The target here is a bacterial polyketide cyclase, possibly only one domain of the full protein. Enzymes of this name are best known for helping to fold polyketide chains into rings.

Target sequence: MSGDLVSRIEECIDIAASPTTIFRFCHDATLRSKWDERVVSVELITPQPVRAGTLLSIDARHSSGPVFSWEAEYVGFQFPSRSELRVIDAAPSSWFSAGSEEWQFKSVGGGARLTLTWDYQPRGFLGRALDKLGRRASMQRVIKRSLINLKVMVEAG

The binder's site was a patch of neighboring strands with the loops beside them. The strands offered acidic side chains (Glu43, Glu71, Glu73 and Asp89) interspersed with greasy ones (Leu55 and Ile88). The loops added Ile45, Thr46, Pro47, Arg51 and Ala52. The binder was a minibinder of 77 residues: two helices and a loose, acidic tail.

Starting binder sequence: DDDDDDERRREERREMVEELRSLFRELRRMRRDKDYDPREVKELKRRQKDAAEDYNEFRDRNPDSGLFDDDDYDDWD

The two are predicted to dock like this:
């Protein structure tokens, strides 16, 4: 996938908990839809535990639009500091045809700093146009809200 | 030859992944069908378990193959 054809969203947040605690929350499929506004549900295609090579099926939504499914694989998984989830396949109705989501967790005073990087390929010429005209910015706001939801959930214990 | 072995391992992995995805999709479809046959579901779950075990064994045999980006291979559950 060419870097010239890839869009990127990056968001960062500080959470008052250890990298270990936050990493476990982020990678718990049963909790994902409770904080991540992009996600309707996550199911493991492979059995527990989640690790490098784990395959996921994800039902997702862009804002209030129809649900679409995509499947992904953890291609990087270094507990508790990093994970990388790569798209295997996404339904034609998805706003991306390919992508990779990387999480990085770094200890900082009083907790941890999370950085989420989502690199993705918008679908076709129309998708690239929509991406530039506002869809990327809208999705970035959704991701930011989702990270705030995660922070509230983790910090409430 | 290292290149041939790597290609063989990537193809083997692809086949296992495709089987796992196929079994998952079939079981998901059957769960949505209220008339599903419990015997068929049980057999598909057995096949899924066997396929998952094969995949996990492949992963265990090939931790440093370059097929996955793992600096420290651990089981954190």
């Amino acid at each position: 996938m060419s870097g010239d054809l890839v869009s990127r969203i990056e968001e960062c947040i500080d959470i008052a908990a250890s990298p270990t605690t936050i990493f476990r929350f982020c990678h718990d499929a049963t909790l994902r839809s409770k904080w991540d506004e992009r996600v309707v549900s996550v199911e493991l295609i492979t059995p527990q535990p989640v690790r490098a090579g784990t395959l996921l099926s994800i039902d997702a939504r862009h804002s209030s639009g129809p649900v679409f499914s995509w499947e992904a694989e953890y291609v990087g998984f270094q507990f508790p500091s990093r994970s990388e989830l790569r798209v295997i396949d996404a339904a034609p109705s998805s706003w991306f045809s390919a992508g990779s989501e990387e999480w990085q967790f770094k200890s900082v005073g009083g907790g941890a700093r999370l950085t989420l990087t989502w690199d993705y390929q918008p679908r076709g010429f129309l998708g690239r146009a929509l991406d530039k005209l506002g869809r990327r910015a809208s999705m970035q706001r959704v991701i930011k809200r989702s990270l705030i939801n995660l922070k509230v959930m983790v910090e409430a214990g | 030859d290292d290149d041939d072995d790597d290609e063989r391992r990537r193809e083997e992995r692809r086949e296992m992944v495709e089987e796992l995805r196929s079994l998952f999709r079939e079981l998901r479809r059957m769960r949505r069908d209220k008339d599903y046959d419990p015997r068929e579901v049980k057999e598909l779950k057995r096949r899924q378990k066997d396929a998952a075990e094969d995949y996990n064994e492949f992963r265990d045999r090939n931790p440093d193959s370059g097929l996955f980006d793992d600096d420290d291979y651990d089981d954190w559950d």

Helix 1 laid a row of arginines and a few greasy residues over the strands, helix 2 covered the loops, and the tail reached around the edge. Every structure and every binding outcome below is a model's reasonable guess, not a laboratory measurement. Swaps were tried on the working design and kept only if predicted binding improved; otherwise the working design stayed as it was.

The first variant combined L20Y, F24Y and D70N. In helix 1, the binder's Leu20 lay against the target's Leu55, and Phe24 covered the target's Glu43, Ile45 and Ser57. In the tail, Asp70 touched the target's Ala52. When the three swaps were introduced into the working design, binding to the target was predicted to be greatly weakened. The model gave no pose reliable enough to read new contacts from. One likely factor is that both tyrosines brought a polar hydroxyl to greasy spots, though the three swaps cannot be separated.

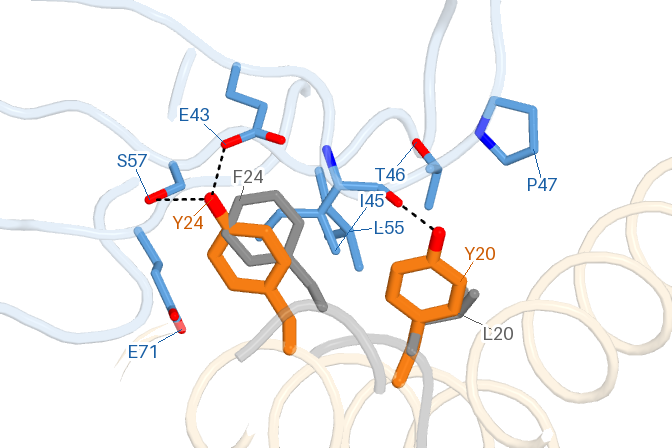
Close-up of F24Y and L20Y, with the old side chains in gray, the new ones in orange, and the target's Glu43, Ile45, Leu55 and Ser57 among the residues in blue. Throughout, dashed lines are the polar contacts of just the one model drawn; the text follows the consensus of the predictions, so the two can differ.

Next came D70L alone, at the same tail position beside the target's Ala52. With the working design as the baseline, D70L was predicted to keep affinity for the target about level. Leu70 found no lasting contact with the target, so the original touch on Ala52 probably contributed little.

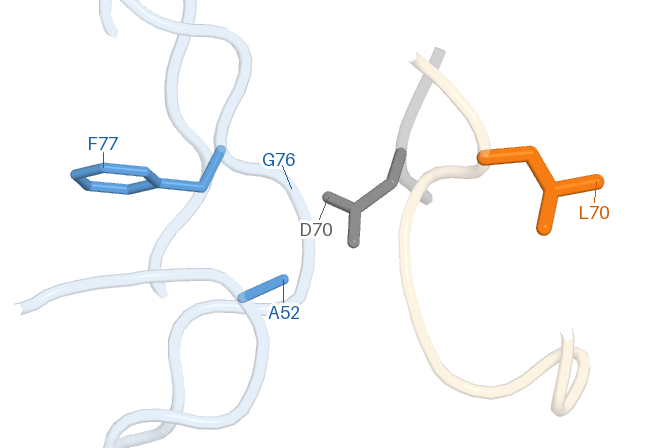
Close-up of D70L near the target's Ala52, Gly76 and Phe77.

The next variant joined R13E, R59A and Y73E. The binder's Arg13 formed a salt bridge with the target's Glu73, Arg59 in helix 2 hydrogen-bonded to the backbone of the target's Ala52, and Tyr73 in the tail only grazed the target's Arg51. Binding to the target was what was examined for this variant, and the predicted result was a loss relative to the working design. The pose shifted, Glu13 and Glu73 of the binder made no steady contact, and Ala59 only brushed the target's Arg51. Placing Glu13 near the target's acidic Glu73 probably hurt, but the other two swaps may share the blame.

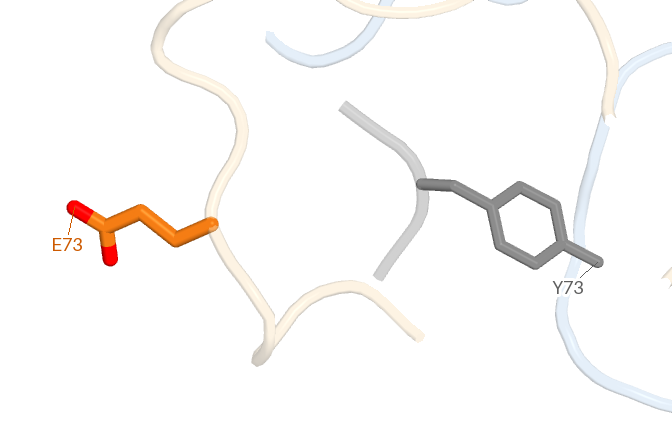
Close-up of Y73E, with the old binder laid onto the new pose and no target residue close enough to be drawn.

Y55T was then tried alone. The binder's Tyr55, in helix 2, lay against the target's Thr46 and Gly53 and hydrogen-bonded to the backbone of Gly53. When Y55T was introduced into the working design, binding to the target was predicted to be greatly weakened. No trustworthy pose emerged. Threonine is much smaller and has no aromatic ring, so it probably could not replace the tyrosine's coverage.

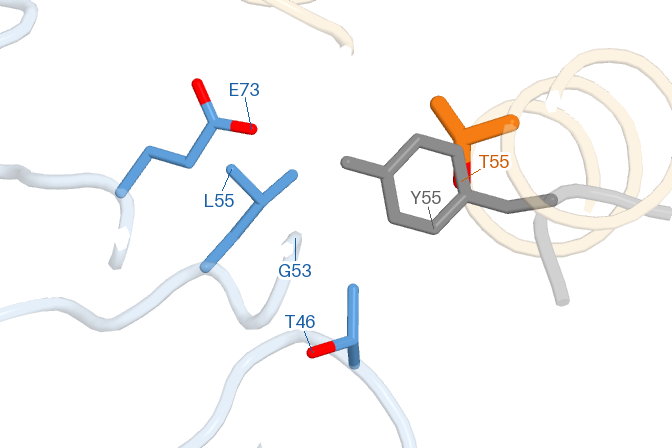
Close-up of Y55T, with the target's Thr46, Gly53, Leu55 and Glu73.

W76Q changed the tail near its end. The binder's Trp76 rested among the target's Phe23, Arg24, His27, Phe77 and Phe79, and hydrogen-bonded to the backbone of Val50. With the working design as the baseline, W76Q was predicted to keep affinity for the target about level. Gln76 held no steady contact, and nearby tail contacts disappeared too. The contacts alone would have suggested a loss, so they do not explain this result.

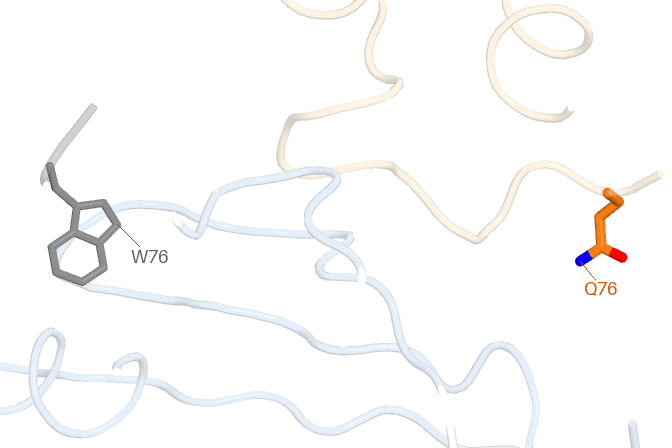
Close-up of W76Q, with the old binder laid onto the new pose and no target residue close enough to be drawn.

The following variant paired L20Y, beside the target's Leu55, with D77F, where the binder's Asp77 lay against the target's Pro49. Binding to the target was what was examined, and the predicted result was a large loss relative to the working design. Again the model offered no dependable pose. Tyrosine's added polarity beside Leu55 is a plausible cause, but D77F was present as well.

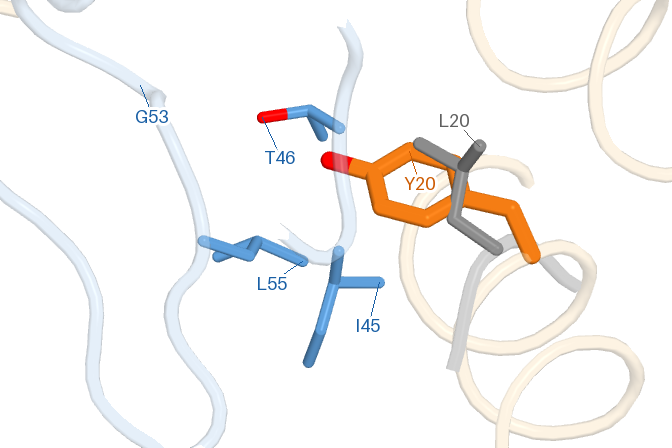
Close-up of L20Y, with the target's Ile45, Thr46, Gly53 and Leu55.

Next, R13K, R21L and Y55T were combined. Arg13 paired with the target's Glu73. Arg21 formed salt bridges with the target's Glu71 and Asp89 and also lay against Ile88, while Tyr55 covered Thr46 and Gly53. When these swaps were introduced into the working design, binding to the target was predicted to be weakened. Lys13 kept the salt bridge, and Leu21 still touched Glu71 and Ile88 but could no longer pair with the acids. Thr55 made no steady contact. The loss of charge at 21 and of the ring at 55 both probably mattered, in unknown shares.

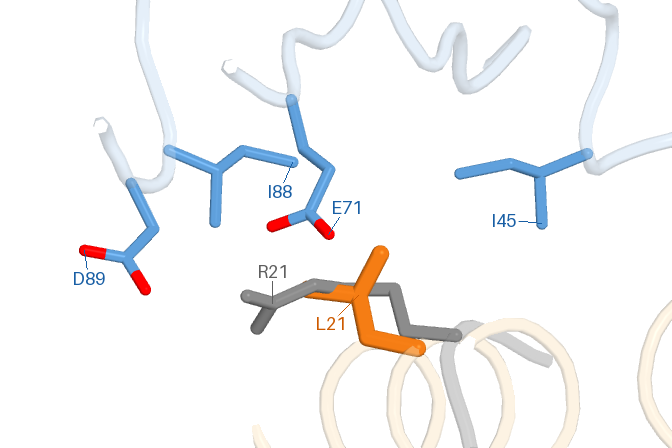
Close-up of R21L, with the target's Ile45, Glu71, Ile88 and Asp89.

R21E tested that arginine position alone, again beside the target's Glu71 and Asp89. With the working design as the baseline, R21E was predicted to lower affinity for the target greatly. No reliable pose was found. The likely reason is repulsion, since a negative side chain now faced two negative ones.

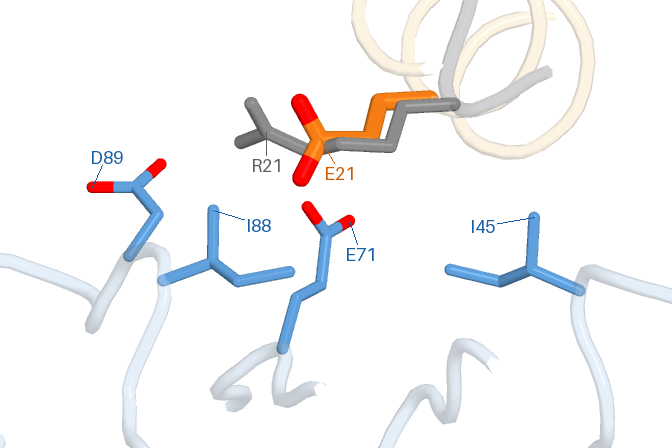
Close-up of R21E, with the target's Ile45, Glu71, Ile88 and Asp89.

R25D followed, one helical turn along. The binder's Arg25 also formed salt bridges with the target's Glu71 and Asp89. Binding to the target was what was examined for the R25D variant, and the predicted result was a large loss relative to the working design. The pose was again unreliable, and the same clash of like charges is the likely reason.

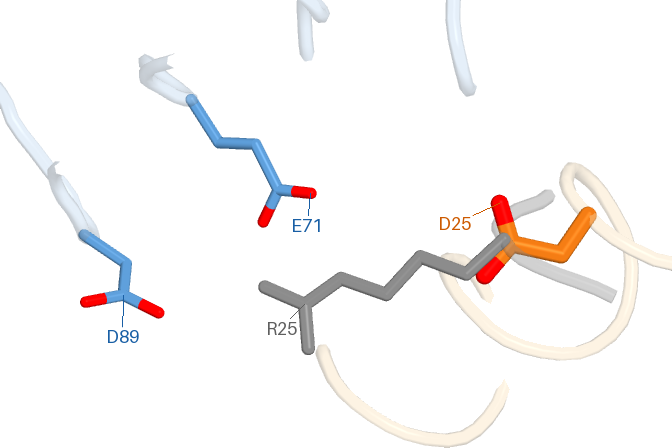
Close-up of R25D, with the target's Glu71 and Asp89.

D75M changed a tail residue that had no steady contact with the target. When D75M was introduced into the working design, binding to the target was predicted to be left essentially unchanged. Met75 made no steady contact either, which fits a position that matters little, although a few contacts elsewhere were lost.

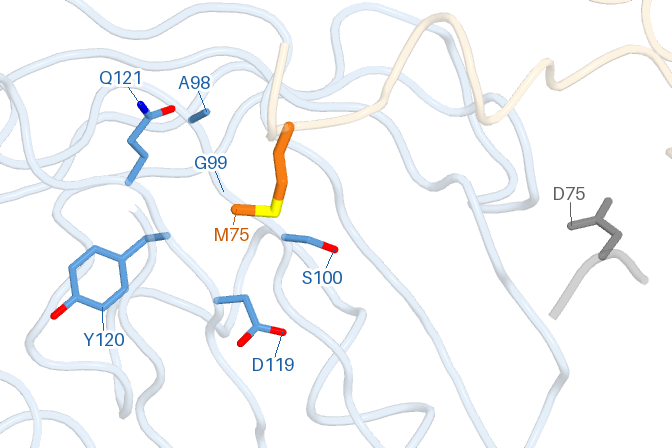
Close-up of D75M, with the old binder laid onto the new pose and the target's Ala98, Gly99, Ser100, Asp119, Tyr120 and Gln121.

The next variant carried A52G, Y55G and F68M. The binder's Ala52 sat on the target's Pro47, Tyr55 on Thr46 and Gly53, and the tail's Phe68 also on Gly53. With the working design as the baseline, the trio was predicted to lower affinity for the target. Gly52 merely skimmed Pro47, Gly55 touched nothing steadily, and Met68 moved to the target's Arg86 as the pose shifted. Losing side-chain surface in helix 2 is a likely cause, though no single swap can be blamed.

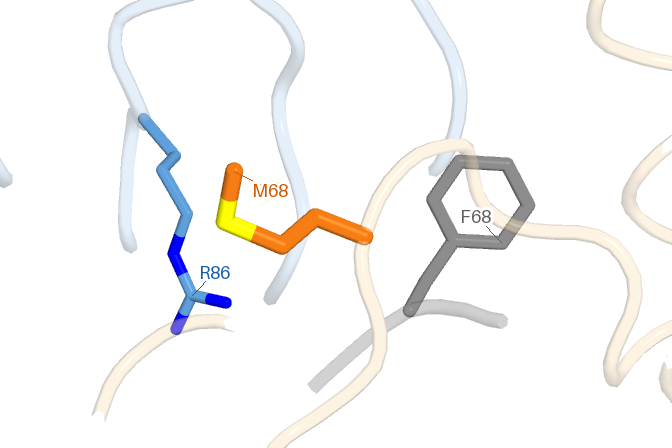
Close-up of F68M, with the old binder laid onto the new pose and the target's Arg86.

Then came L20K, R28S and D72Y. Leu20 lay on the target's Leu55. Arg28 formed salt bridges with the target's Glu43 and Asp59 and hydrogen-bonded to Ser57, while Asp72 had no steady contact. Binding to the target was what was examined, and the predicted result was a large loss relative to the working design. No pose could be trusted. Putting a charge at a greasy spot and removing one beside acids could each have hurt.

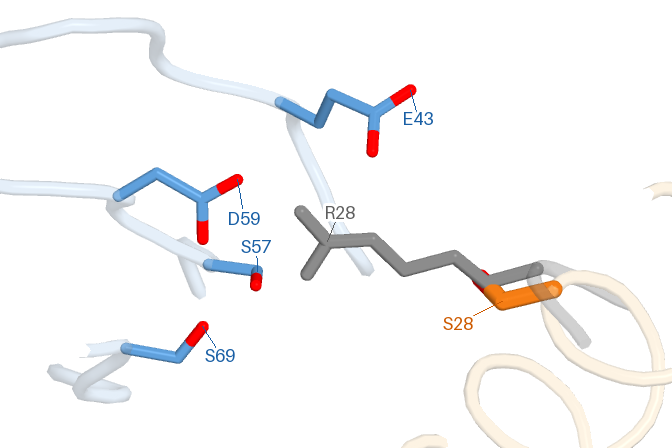
Close-up of R28S, with the variant laid onto the earlier design's pose and the target's Glu43, Ser57, Asp59 and Ser69.

Two tail swaps, Y73A and D77Q, were tried together. Tyr73 grazed the target's Arg51, and Asp77 lay against Pro49. When both were introduced into the working design, binding to the target was predicted to be improved. The new contacts were slight: Ala73 brushed the target's Phe77, and Gln77 skimmed Arg24, Gln48, Pro49 and Val50. They do not explain the gain, nor show which swap mattered. Both were carried forward.

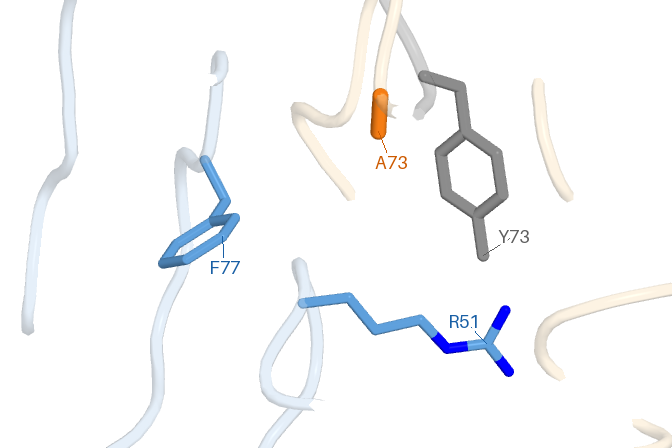
Close-up of Y73A, with the target's Arg51 and Phe77.

F24L returned to helix 1, where Phe24 covered the target's Glu43, Ile45 and Ser57. With the working design as the baseline, F24L was predicted to lower affinity for the target. Leu24 kept Glu43 and Ile45 but lost Ser57, and nearby Arg21 lost its salt bridge with Asp89. Leucine is greasy but smaller than phenylalanine and not aromatic, so it probably covered the spot less fully.

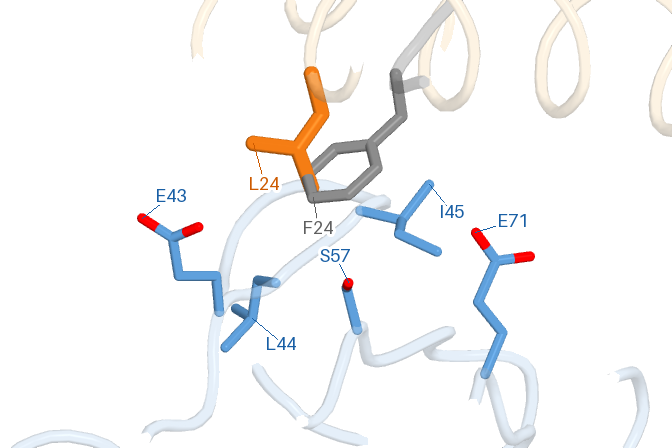
Close-up of F24L, with the target's Glu43, Leu44, Ile45, Ser57 and Glu71.

N56F changed helix 2, where the binder's Asn56 only skimmed the target's Pro47 and Arg51. Binding to the target was what was examined for the N56F variant, and the predicted result was a gain over the working design. Phe56 lay against the target's Thr46, Arg51 and Gly53, while the binder's Arg59 gave up Ala52 and formed a salt bridge with Glu73. The larger aromatic side chain probably covered the loops better. N56F joined the working design.

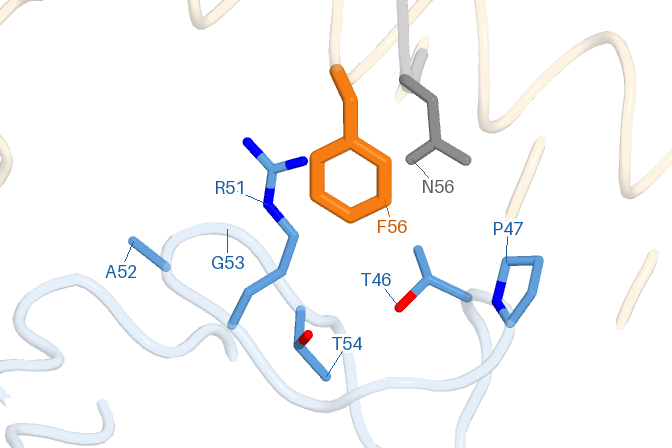
Close-up of N56F, with the target's Thr46, Pro47, Arg51, Ala52, Gly53 and Thr54.

R25H and D70Y came next. Arg25 held its salt bridges with the target's Glu71 and Asp89, and Asp70 now only brushed Phe77. When the pair was introduced into the working design, binding to the target was predicted to be left essentially unchanged. His25 hydrogen-bonded to Glu71, and Tyr70 found no steady contact. Keeping a polar link to Glu71 may have been enough at 25, though the pairing leaves this uncertain.

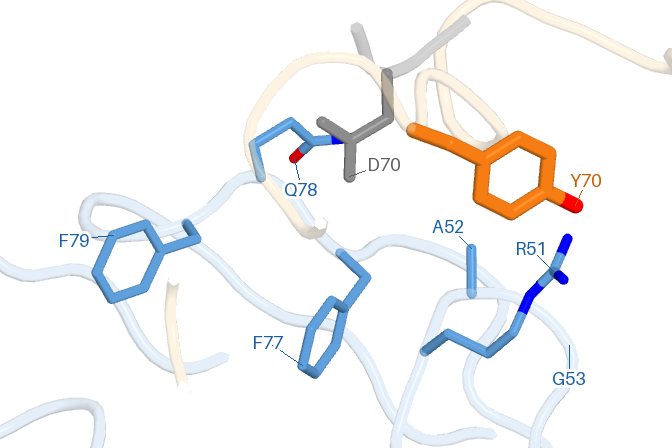
Close-up of D70Y, with the target's Arg51, Ala52, Gly53, Phe77, Gln78 and Phe79.

The next variant joined R13Y, Q48W and R59Y. Arg13 and Arg59 both formed salt bridges with the target's Glu73, Arg59 also touched Gly53, and Gln48 hydrogen-bonded to the backbone of Ile45. With the working design as the baseline, the trio was predicted to raise affinity for the target. Tyr13 hydrogen-bonded to Glu73 and lay against it. Trp48 kept the bond to Ile45 and spread over Ile45, Thr46 and Pro47, while Tyr59 covered Ala52 and Gly53. The added aromatic surface probably outweighed the lost charge pairs, but the credit cannot be divided. All three were carried forward.

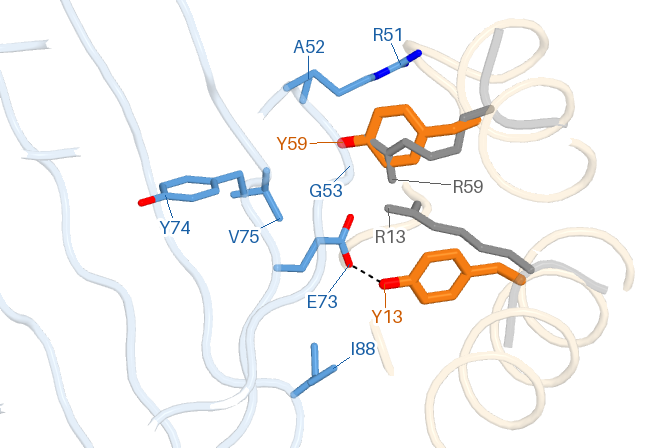
Close-up of R59Y and R13Y, with the target's Arg51, Ala52, Gly53, Glu73, Tyr74, Val75 and Ile88.

W48L then changed that new tryptophan, which lay over the target's Ile45, Thr46 and Pro47. Binding to the target was what was examined for the W48L variant, and the predicted result was a loss relative to the working design. Leu48 only grazed Ile45, and the pose was different. Leucine is smaller and cannot hydrogen-bond through its side chain, which probably explains the loss.

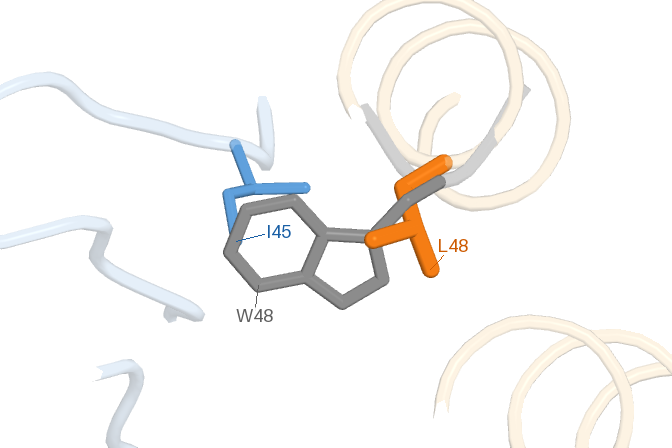
Close-up of W48L, with the old binder laid onto the new pose and the target's Ile45.

The best design overall was therefore the one carrying R13Y, Q48W, N56F, R59Y, Y73A and D77Q. Its predicted binding was far better than the starting design's, with a confident modelled interface.

Final binder sequence: DDDDDDERRREEYREMVEELRSLFRELRRMRRDKDYDPREVKELKRRWKDAAEDYFEFYDRNPDSGLFDDDDADDWQ

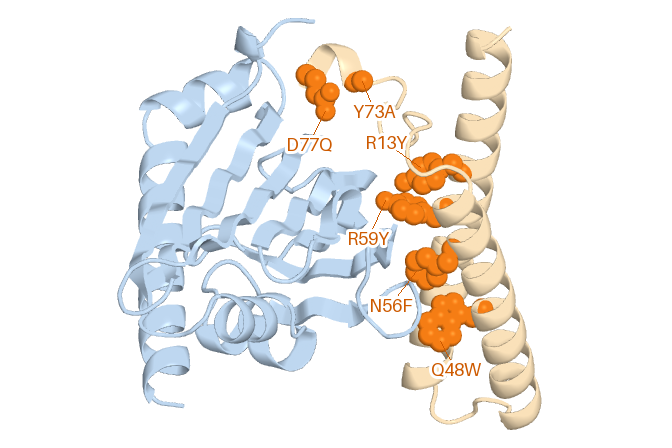
The whole final complex, with the target in pale blue, the binder in pale orange, and the side chains that differ from the start as orange spheres.

What does this target want from a binder? Along helix 1, the predictions favor positive charge facing the strand acids. Arginine at 21 is the clearest case: glutamate there was predicted to be very damaging. Position 25 should not be acidic, though histidine may be tolerated. Arginines 28 and 31 pair with the target's Glu43 in the final model, but 28 was changed only in company and 31 never. Between the charges, the predictions favor phenylalanine at 24 over leucine, and probably a greasy residue at 20, where tyrosine and lysine appeared only in failing combinations.

Helix 2 is where the predictions favor broad aromatic side chains over the target's loops. Tyrosine at 55 and phenylalanine at 56 have the firmest support, each from a swap made alone, and tryptophan at 48 was favored over leucine. Tyrosines at 13 and 59 fit the same pattern, but they arrived together with that tryptophan, so their separate value is unknown.

The tail looks more forgiving. Single swaps at 70, 75 and 76 changed little in the predictions, and Trp76 rests on a different part of the target in the final model, so its contacts are a poor guide to design. The changes at 73 and 77 helped as a pair for reasons the contacts do not show. Above all, the predictions favor avoiding acidic side chains opposite the target's Glu71 and Asp89, and avoiding small replacements where an aromatic ring covers the loops.